# Side-chain replacements in an antibody Fv against a BetI-type repressor

The target was the BetI-type transcriptional repressor C-terminal domain-containing protein from Streptomyces.

Target sequence: MKLIDMQLPRVGQVRDEWAIWLQYWAEATIRPEFRPAHNEYYARWQETVRRIVQRGQRQGVFRVDADPHVVALRLTALTDGAAIQVLTGVPGMTIGTMRELLVVFVHQELVAGAR

Starting Fv, with each chain numbered sequentially: VH: EVQLLESGGGLVQPGGSLRLSCAASGFTFSSNFMNWVRQAPGKGLEWVSSISISGGSTYYADSLKGRFTISRDNSKNTLYLQMNSLRAEDTAVYYCARLYLLTLDIWGQGTLVTVSS VL: QSVLTQPPSASGTPGQRVTISCTGTSSDDVYMMFVSWYQQLPGTAPKLLIYGGSIRSSGVPNRFSGSKSGTSASLAISGLRSEDFADYYCGTPKDGFTRWVFGGGTRLEIK

Structure prediction before any mutation:
Amino acid sequence: MKLIDMQLPRVGQVRDEWAIWLQYWAEATIRPEFRPAHNEYYARWQETVRRIVQRGQRQGVFRVDADPHVVALRLTALTDGAAIQVLTGVPGMTIGTMRELLVVFVHQELVAGAR
Amino acid sequence: EVQLLESGGGLVQPGGSLRLSCAASGFTFSSNFMNWVRQAPGKGLEWVSSISISGGSTYYADSLKGRFTISRDNSKNTLYLQMNSLRAEDTAVYYCARLYLLTLDIWGQGTLVTVSS
Amino acid sequence: QSVLTQPPSASGTPGQRVTISCTGTSSDDVYMMFVSWYQQLPGTAPKLLIYGGSIRSSGVPNRFSGSKSGTSASLAISGLRSEDFADYYCGTPKDGFTRWVFGGGTRLEIK
Repeated sequence: MKLIDMQLPRVGQVRDEWAIWLQYWAEATIRPEFRPAHNEYYARWQETVRRIVQRGQRQGVFRVDADPHVVALRLTALTDGAAIQVLTGVPGMTIGTMRELLVVFVHQELVAGAR
Repeated sequence: EVQLLESGGGLVQPGGSLRLSCAASGFTFSSNFMNWVRQAPGKGLEWVSSISISGGSTYYADSLKGRFTISRDNSKNTLYLQMNSLRAEDTAVYYCARLYLLTLDIWGQGTLVTVSS
Repeated sequence: QSVLTQPPSASGTPGQRVTISCTGTSSDDVYMMFVSWYQQLPGTAPKLLIYGGSIRSSGVPNRFSGSKSGTSASLAISGLRSEDFADYYCGTPKDGFTRWVFGGGTRLEIK
């Protein structure tokens, strides 16, 4: 399964989308009228990840004892946090580092034998 | 006051070239993606192009077939559209528009481009 | 395949309420939550009225309202006034907000 490839920026367009969202997020913290669309978008994003996790569990690729909802919450949060650090130039947080963080997370949470 | 002002429109023959400018004021131009949108006489709005804050990424409507180039000079607060190999169907009012909060919130007044022999 | 469909015209009586629809396809569902509405008076540039589906732009009277459900969105204008008779366009972002699509426009006319 290519779950990681679906989550990671691969070209400038994905980086551009994250940059556009960053300005919206800043305003959403202080303007409650932005919450309905913001919450609906996040719900759809999280549900997409949840369904991918469930499918992998049914196919035997992902461990069955992981809660798909909790994994979806954690993965989307980790992705957002890492993207913010890449875009704002935090030393040591490159696109490559972001990819590695997400790969390790998926392995630890979903693949048998992770600690 | 946030403002966008297009210029550079005019009459041009088919196959000709034209460069449009959009002067921005009242906001930090280098913080926003910018767009061109056009409107043929008596027709609706058609998105043309967008450009990232640095100018490093550009996006175009498929109908342009590589004839137009969007660019920006952040030191002059100016957006550009280089239009080459112009055709009659490119006749339109061309607007620049700012992307802010996931929407095209501020538009200029437009500049008319007429492609006619 | 990303076509936003608007009725080409609508009519209303001053003082009454009118709605204008904007319908996308199933592929537009995620971006319809960010639909925007524009008013264009004759000979003028488009002006943003509504964004994010239902948020009024600064200075827009509360008689303008927006809503959306699934792949459809609506602009409602209550208490119609003579200055409201204009062309109205919906628009949605595409491809991570790097591209845009507009409806064909709706001419609002006096009944």

All structures and outcomes here came from computation, and no affinity was measured.

## Trial 1: light Ile55→Leu

Light Ile55, in CDR-L2, rested against target Glu33 and Phe34. When leucine was introduced into the parent, here the starting Fv, predicted binding held steady. Leucine kept the same partners, suggesting that either branching pattern fitted. Isoleucine stayed.

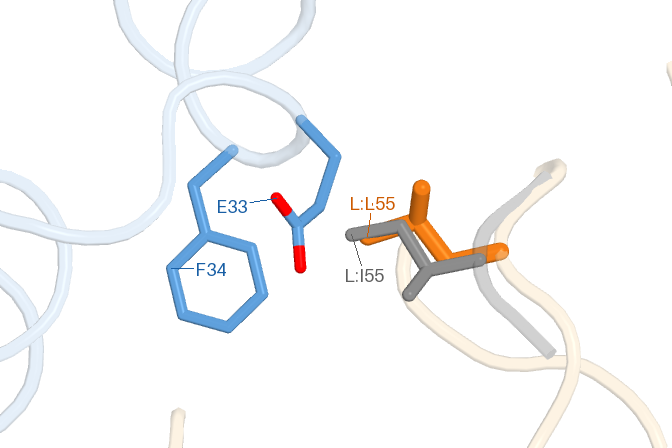
Light Ile55→Leu beside target Glu33 and Phe34, with the old side chain gray, the new one orange and target residues blue. Throughout, dashed lines are the polar contacts of just the one model drawn; the text counts only contacts that most of the models share.

## Trial 2: heavy Tyr59→His and Tyr100→Lys

Heavy Tyr59, in CDR-H2, lay against target Gln13 and Asp16 and hydrogen-bonded to the latter. Heavy Tyr100, in CDR-H3, grazed target Gln23 and Glu27. With histidine and lysine in place, the binder matched the parent in predicted binding. Neither new residue made much contact, and the hydrogen bond disappeared. Either that bond mattered little or the replacements offset each other. Neither was kept.

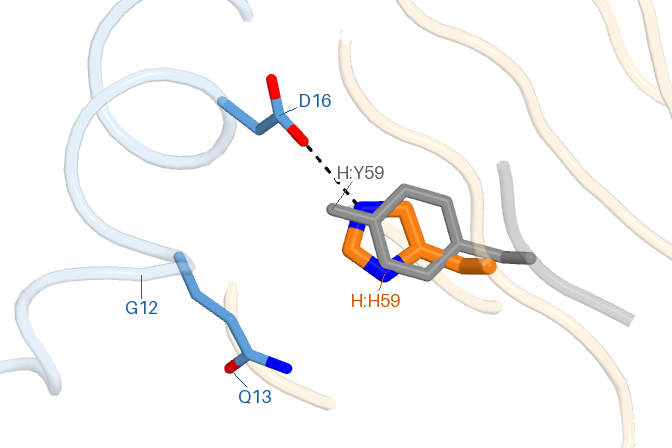
Heavy Tyr59→His with target Gly12, Gln13 and Asp16.

## Trial 3: heavy Tyr59→Asn and Leu102→Phe

Heavy Tyr59 was replaced again, along with heavy Leu102 of CDR-H3, which nestled against target Ile20, Trp21 and Tyr24. The Asn59/Phe102 variant was predicted to be a far weaker binder than the parent and was discarded. It could not be placed reliably on the target. A rigid phenyl ring may have crowded the hydrophobic site, but neither replacement could be blamed alone.

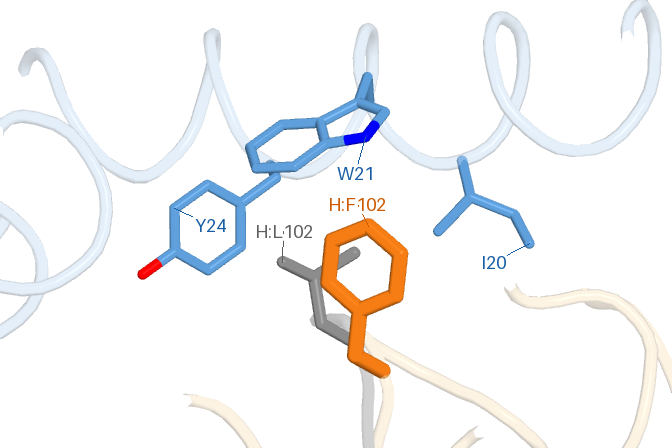
Heavy Leu102→Phe with target Ile20, Trp21 and Tyr24.

## Trial 4: light Asp95→Asn and Gly96→Ser

In CDR-L3, the backbone of light Asp95 hydrogen-bonded to target Gln13, while light Gly96 only brushed target Glu17 and Ile20. Following both replacements, predicted binding was enhanced, and this variant became the parent.

Asn95 made no lasting contact, but Ser96 met target Glu17 and hydrogen-bonded to it. In CDR-L1, light Ser27 and Asp28 gained backbone hydrogen bonds to target Arg44, while light Asp29 lost its salt bridge there. Adding a hydroxyl and removing a negative charge plausibly suited the acidic surface around target Asp16 and Glu17, though the effects were not separated.

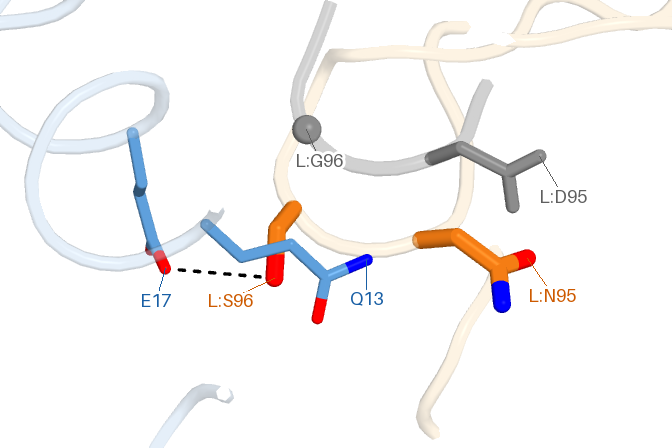
Light Gly96→Ser and Asp95→Asn with target Gln13 and Glu17.

## Trial 5: heavy Leu101→Ser

Heavy Leu101, in CDR-H3, spanned target Gln23, Tyr24, Glu27 and Phe34. When serine was introduced, modelled binding declined. Serine still reached target Phe34 and gained a backbone hydrogen bond to Gln23, but no longer covered Tyr24 or Glu27. New polar contacts apparently could not make up for the lost nonpolar surface, and leucine stayed.

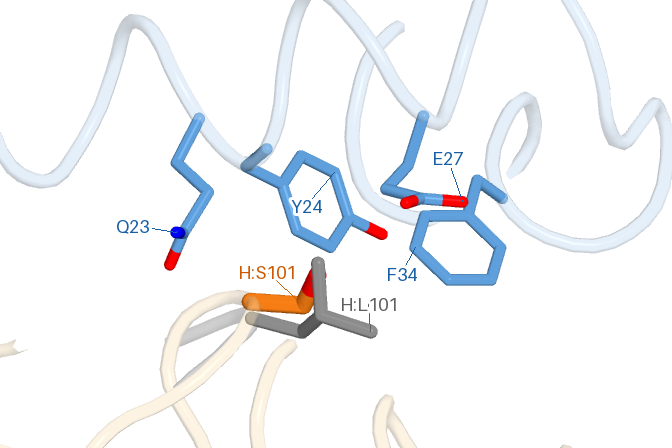
Heavy Leu101→Ser with target Gln23, Tyr24, Glu27 and Phe34.

## Trial 6: heavy Asn32→Thr and light Met33→Tyr

Heavy Asn32, in CDR-H1, skimmed target Gln23. Light Met33, in CDR-L1, lay along target Ala37, Glu40 and Tyr41. With threonine and tyrosine in place, the binder was predicted to equal the parent. Thr32 had no stable partner, while Tyr33 traded target Ala37 for Arg44. This helical face seemed able to accept another large side chain. The parent was unchanged.

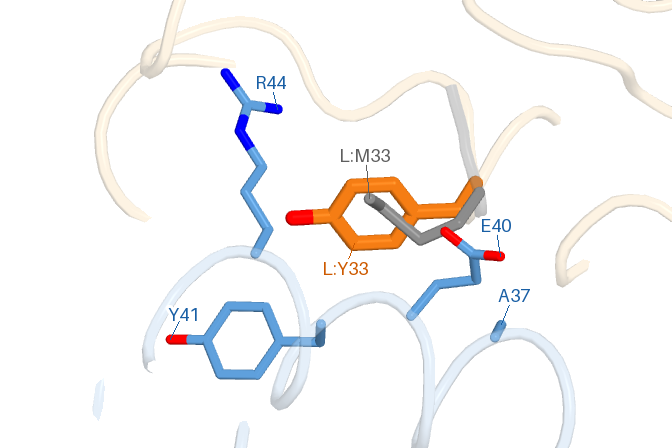
Light Met33→Tyr with target Ala37, Glu40, Tyr41 and Arg44.

## Trial 7: light Tyr31→Phe

Light Tyr31, in CDR-L1, leaned on target Tyr41. The phenylalanine variant was no different from the parent in computed binding and was not adopted. Its ring kept that contact and also reached target Arg44, although some polar contacts elsewhere lapsed. The tyrosine hydroxyl appeared dispensable.

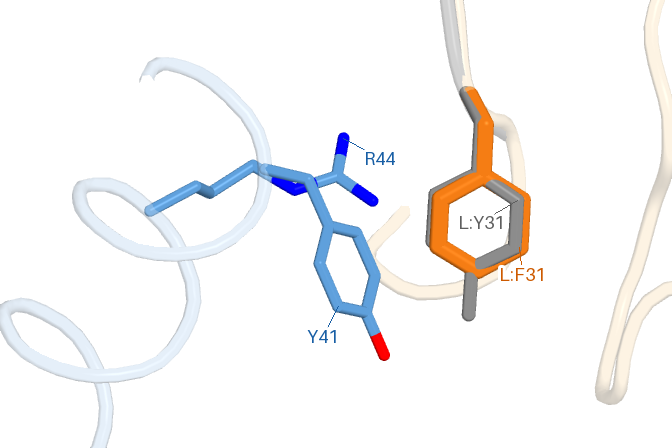
Light Tyr31→Phe with target Tyr41 and Arg44.

## Trial 8: light Asp28→Leu and Thr98→Ser

Light Asp28 formed salt bridges with target Arg44 and Arg51 and a backbone hydrogen bond to Arg44. Light Thr98, in CDR-L3, sat at the fringe of target Gln13, Asp16 and Ile20. Following both replacements, predicted binding was essentially unaltered. Leu28 disengaged and Ser98 remained peripheral, but light Asp29 resumed its salt bridge to target Arg44, perhaps compensating. Neither replacement was kept.

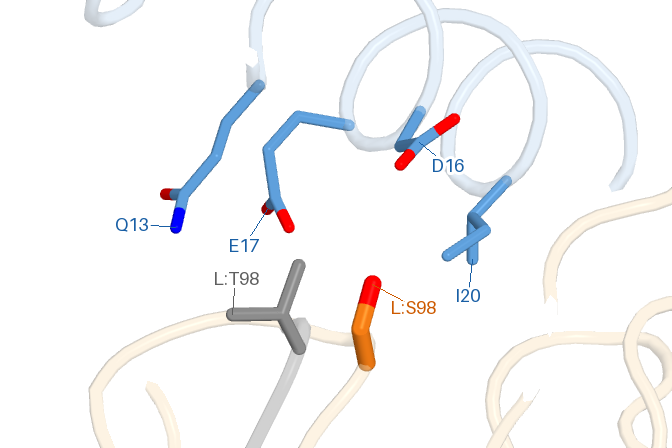
Light Thr98→Ser with target Gln13, Asp16, Glu17 and Ile20.

## Trial 9: heavy Tyr100→Lys

Heavy Tyr100 now rested against target Gln23. When lysine was introduced on its own, predicted binding improved, and the variant became the parent.

Lys100 made only glancing contact with target Gln23, while neighbouring heavy Leu101 gained a backbone hydrogen bond to that residue. A positive charge near target Glu27 may have helped, but no salt bridge appeared, so the contacts explained the gain only partly. In trial 2, the accompanying His59 or the different parent may have masked the benefit.

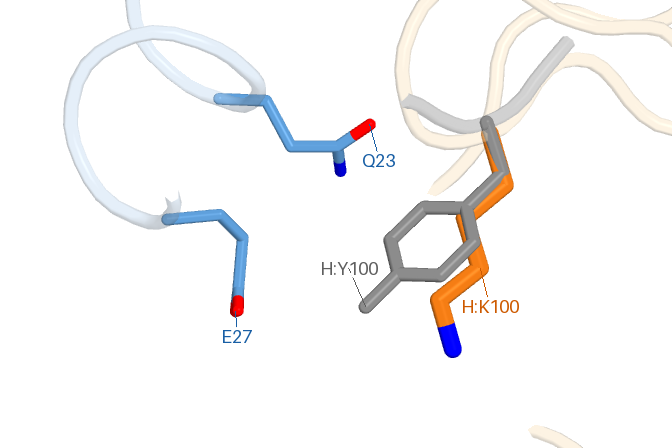
Heavy Tyr100→Lys with target Gln23 and Glu27.

## Trial 10: heavy Leu101→Thr and light Met33→Tyr

Heavy Leu101 covered target Gln23, Tyr24, Glu27 and Phe34, and light Met33 now stretched across target Ala37, Glu40, Tyr41 and Arg44. With threonine and tyrosine in place, the binder was predicted to underperform the parent, which was retained. Thr101 held only target Phe34, while Tyr33 lost only Ala37. Trials 5 and 6 made the small, polar threonine the likelier cause, although it was not tested alone.

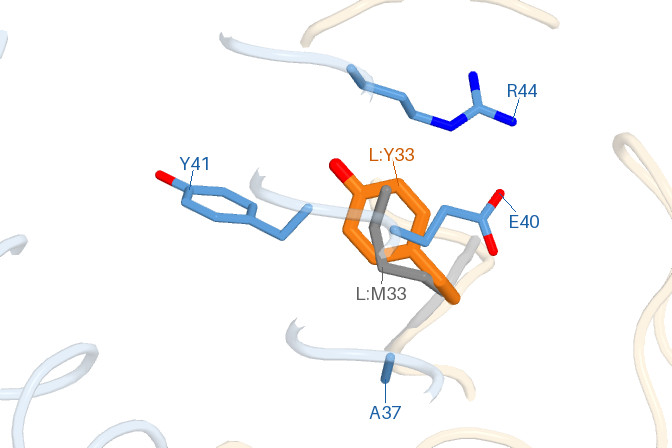
Light Met33→Tyr with target Ala37, Glu40, Tyr41 and Arg44.

## Trial 11: light Tyr51→Ala

Light Tyr51, a framework residue, abutted target Phe34. The alanine variant was a weaker binder than the parent in the prediction and was set aside. Alanine still touched target Phe34, but heavy Leu101 lost its hold on target Gln23. The tyrosine ring probably offered a broader surface and may have supported CDR-H3.

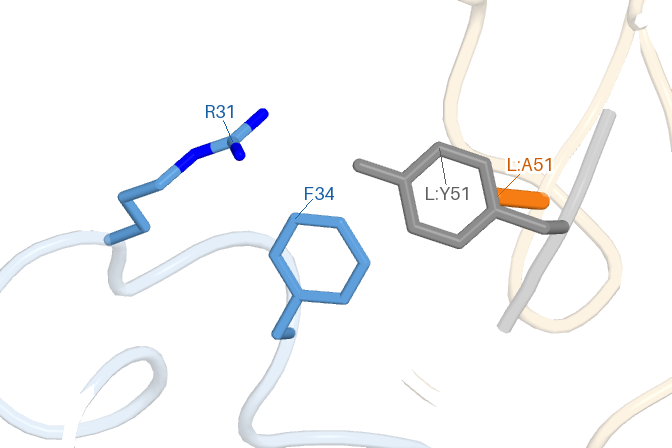
Light Tyr51→Ala with target Arg31 and Phe34.

## Trial 12: light Met33→Ala

Light Met33 ran along the target helix from Ala37 to Arg44. Following its replacement with alanine, modelled binding was reduced. Ala33 reached only target Glu40, and light Asp28 and Val30 lost their backbone hydrogen bonds to target Arg44. A methyl group was probably too short to cover a face that methionine and tyrosine could both span. Methionine stayed.

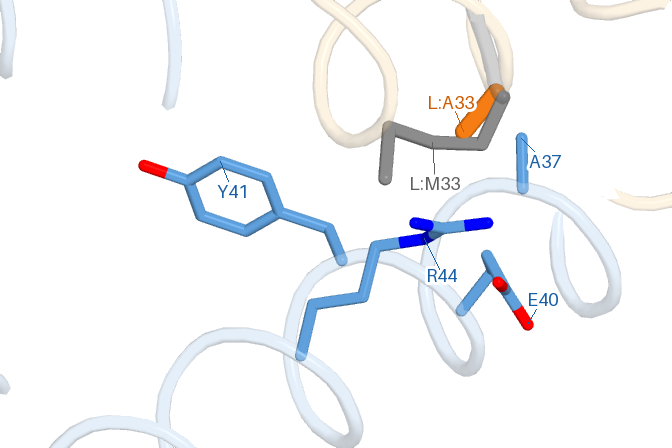
Light Met33→Ala with target Ala37, Glu40, Tyr41 and Arg44.

## Trial 13: light Met33→Trp and Phe34→Ser

Next to light Met33 and its stretch of helix, light Phe34 sat among target Trp21, Tyr24, Ala37 and Tyr41. When tryptophan and serine were introduced, predicted binding declined sharply, and the pair was dropped. Trp33 made broad contact, extending to target Trp21, whereas Ser34 lost all steady contact. Vacating this aromatic site was the likely cost, though the bulky tryptophan may have contributed.

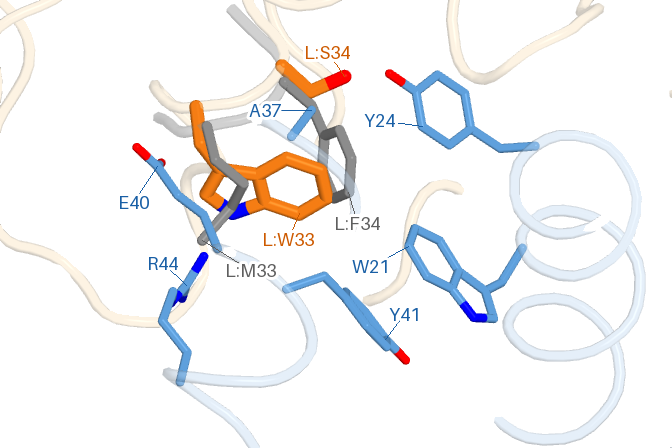
Light Met33→Trp and Phe34→Ser with target Trp21, Tyr24, Ala37, Glu40, Tyr41 and Arg44.

## Trial 14: light Tyr51→Val and Ser96→Asn

Light Tyr51 touched target Phe34, and light Ser96 touched target Glu17. With valine and asparagine in place, the binder fell far below the parent in predicted binding and was not kept. Both residues retained their partners, although CDR-L1 lost backbone hydrogen bonds to target Arg44. Removing the tyrosine ring probably hurt, as in trial 11, but the contacts did not account for so large a drop.

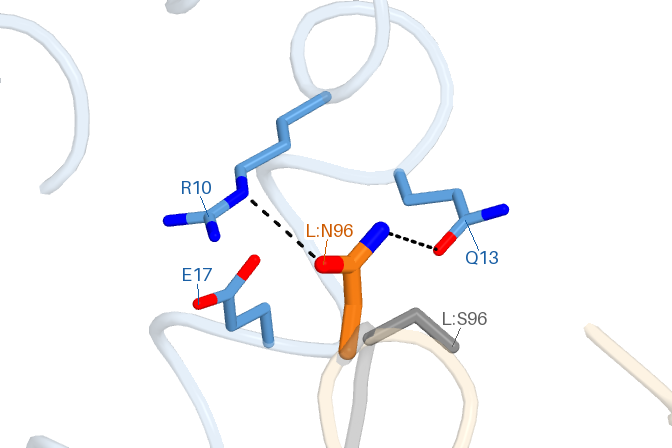
Light Ser96→Asn with target Arg10, Gln13 and Glu17.

## Trial 15: heavy Leu102→Ala

Heavy Leu102 still occupied the patch formed by target Ile20, Trp21 and Tyr24. The alanine variant was predicted to be a much weaker binder than the parent, so leucine stayed. Ala102 made no persistent contact, and heavy Leu101 slipped from target Gln23. Together with trial 3, this suggested a hydrophobic site that needed filling but might have little room to spare.

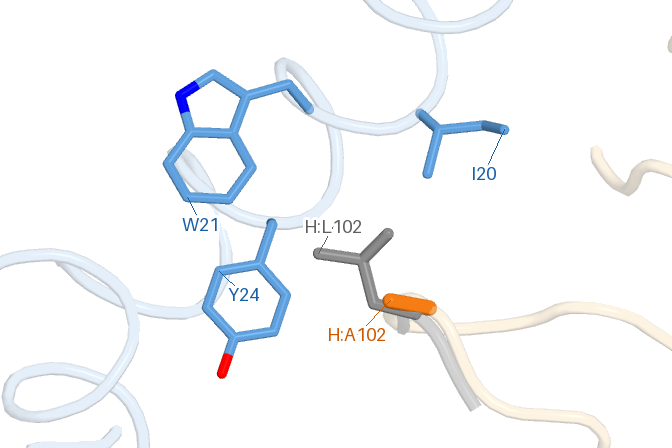
Heavy Leu102→Ala with target Ile20, Trp21 and Tyr24.

## The final design

The best design came from trial 9 and carried light Asp95→Asn, light Gly96→Ser and heavy Tyr100→Lys. It was predicted to bind far better than the starting Fv, with moderate confidence in the modelled interface.

Final Fv: VH: EVQLLESGGGLVQPGGSLRLSCAASGFTFSSNFMNWVRQAPGKGLEWVSSISISGGSTYYADSLKGRFTISRDNSKNTLYLQMNSLRAEDTAVYYCARLKLLTLDIWGQGTLVTVSS VL: QSVLTQPPSASGTPGQRVTISCTGTSSDDVYMMFVSWYQQLPGTAPKLLIYGGSIRSSGVPNRFSGSKSGTSASLAISGLRSEDFADYYCGTPKNSFTRWVFGGGTRLEIK

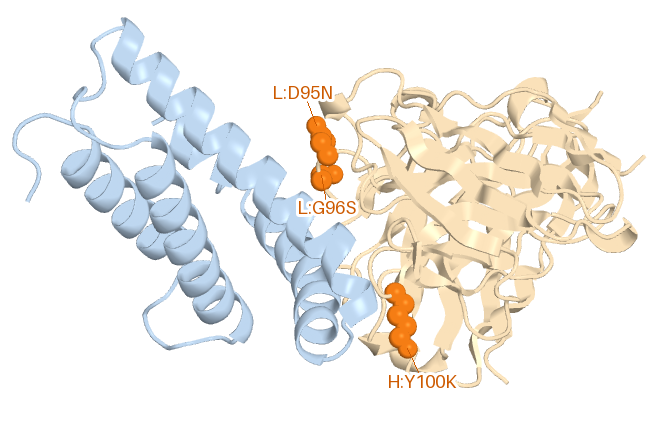
The final complex, with the target pale blue, the binder pale orange and side chains that differ from the start as orange spheres.

## What the predictions favored

The predictions favored substantial hydrophobic side chains across the target's helices. Heavy Leu102 covered target Ile20, Trp21 and Tyr24, while heavy Leu101 bridged target Tyr24 and Phe34. Aromatic rings suited light position 51, against target Phe34, and probably light position 34, between target Trp21 and Tyr41. Light position 33 needed enough reach to span target Glu40 to Arg44, with methionine retained and tyrosine apparently tolerated.

Near the target's acidic residues, the predictions favored lysine at heavy position 100 and the neutral, polar pair of light Asn95 and Ser96. Light positions 31 and 55 accepted conservative replacements without gain. The main thing to avoid was a small side chain at any of the hydrophobic anchors, since every variant with one had weaker predicted binding, even when new hydrogen bonds or salt bridges formed.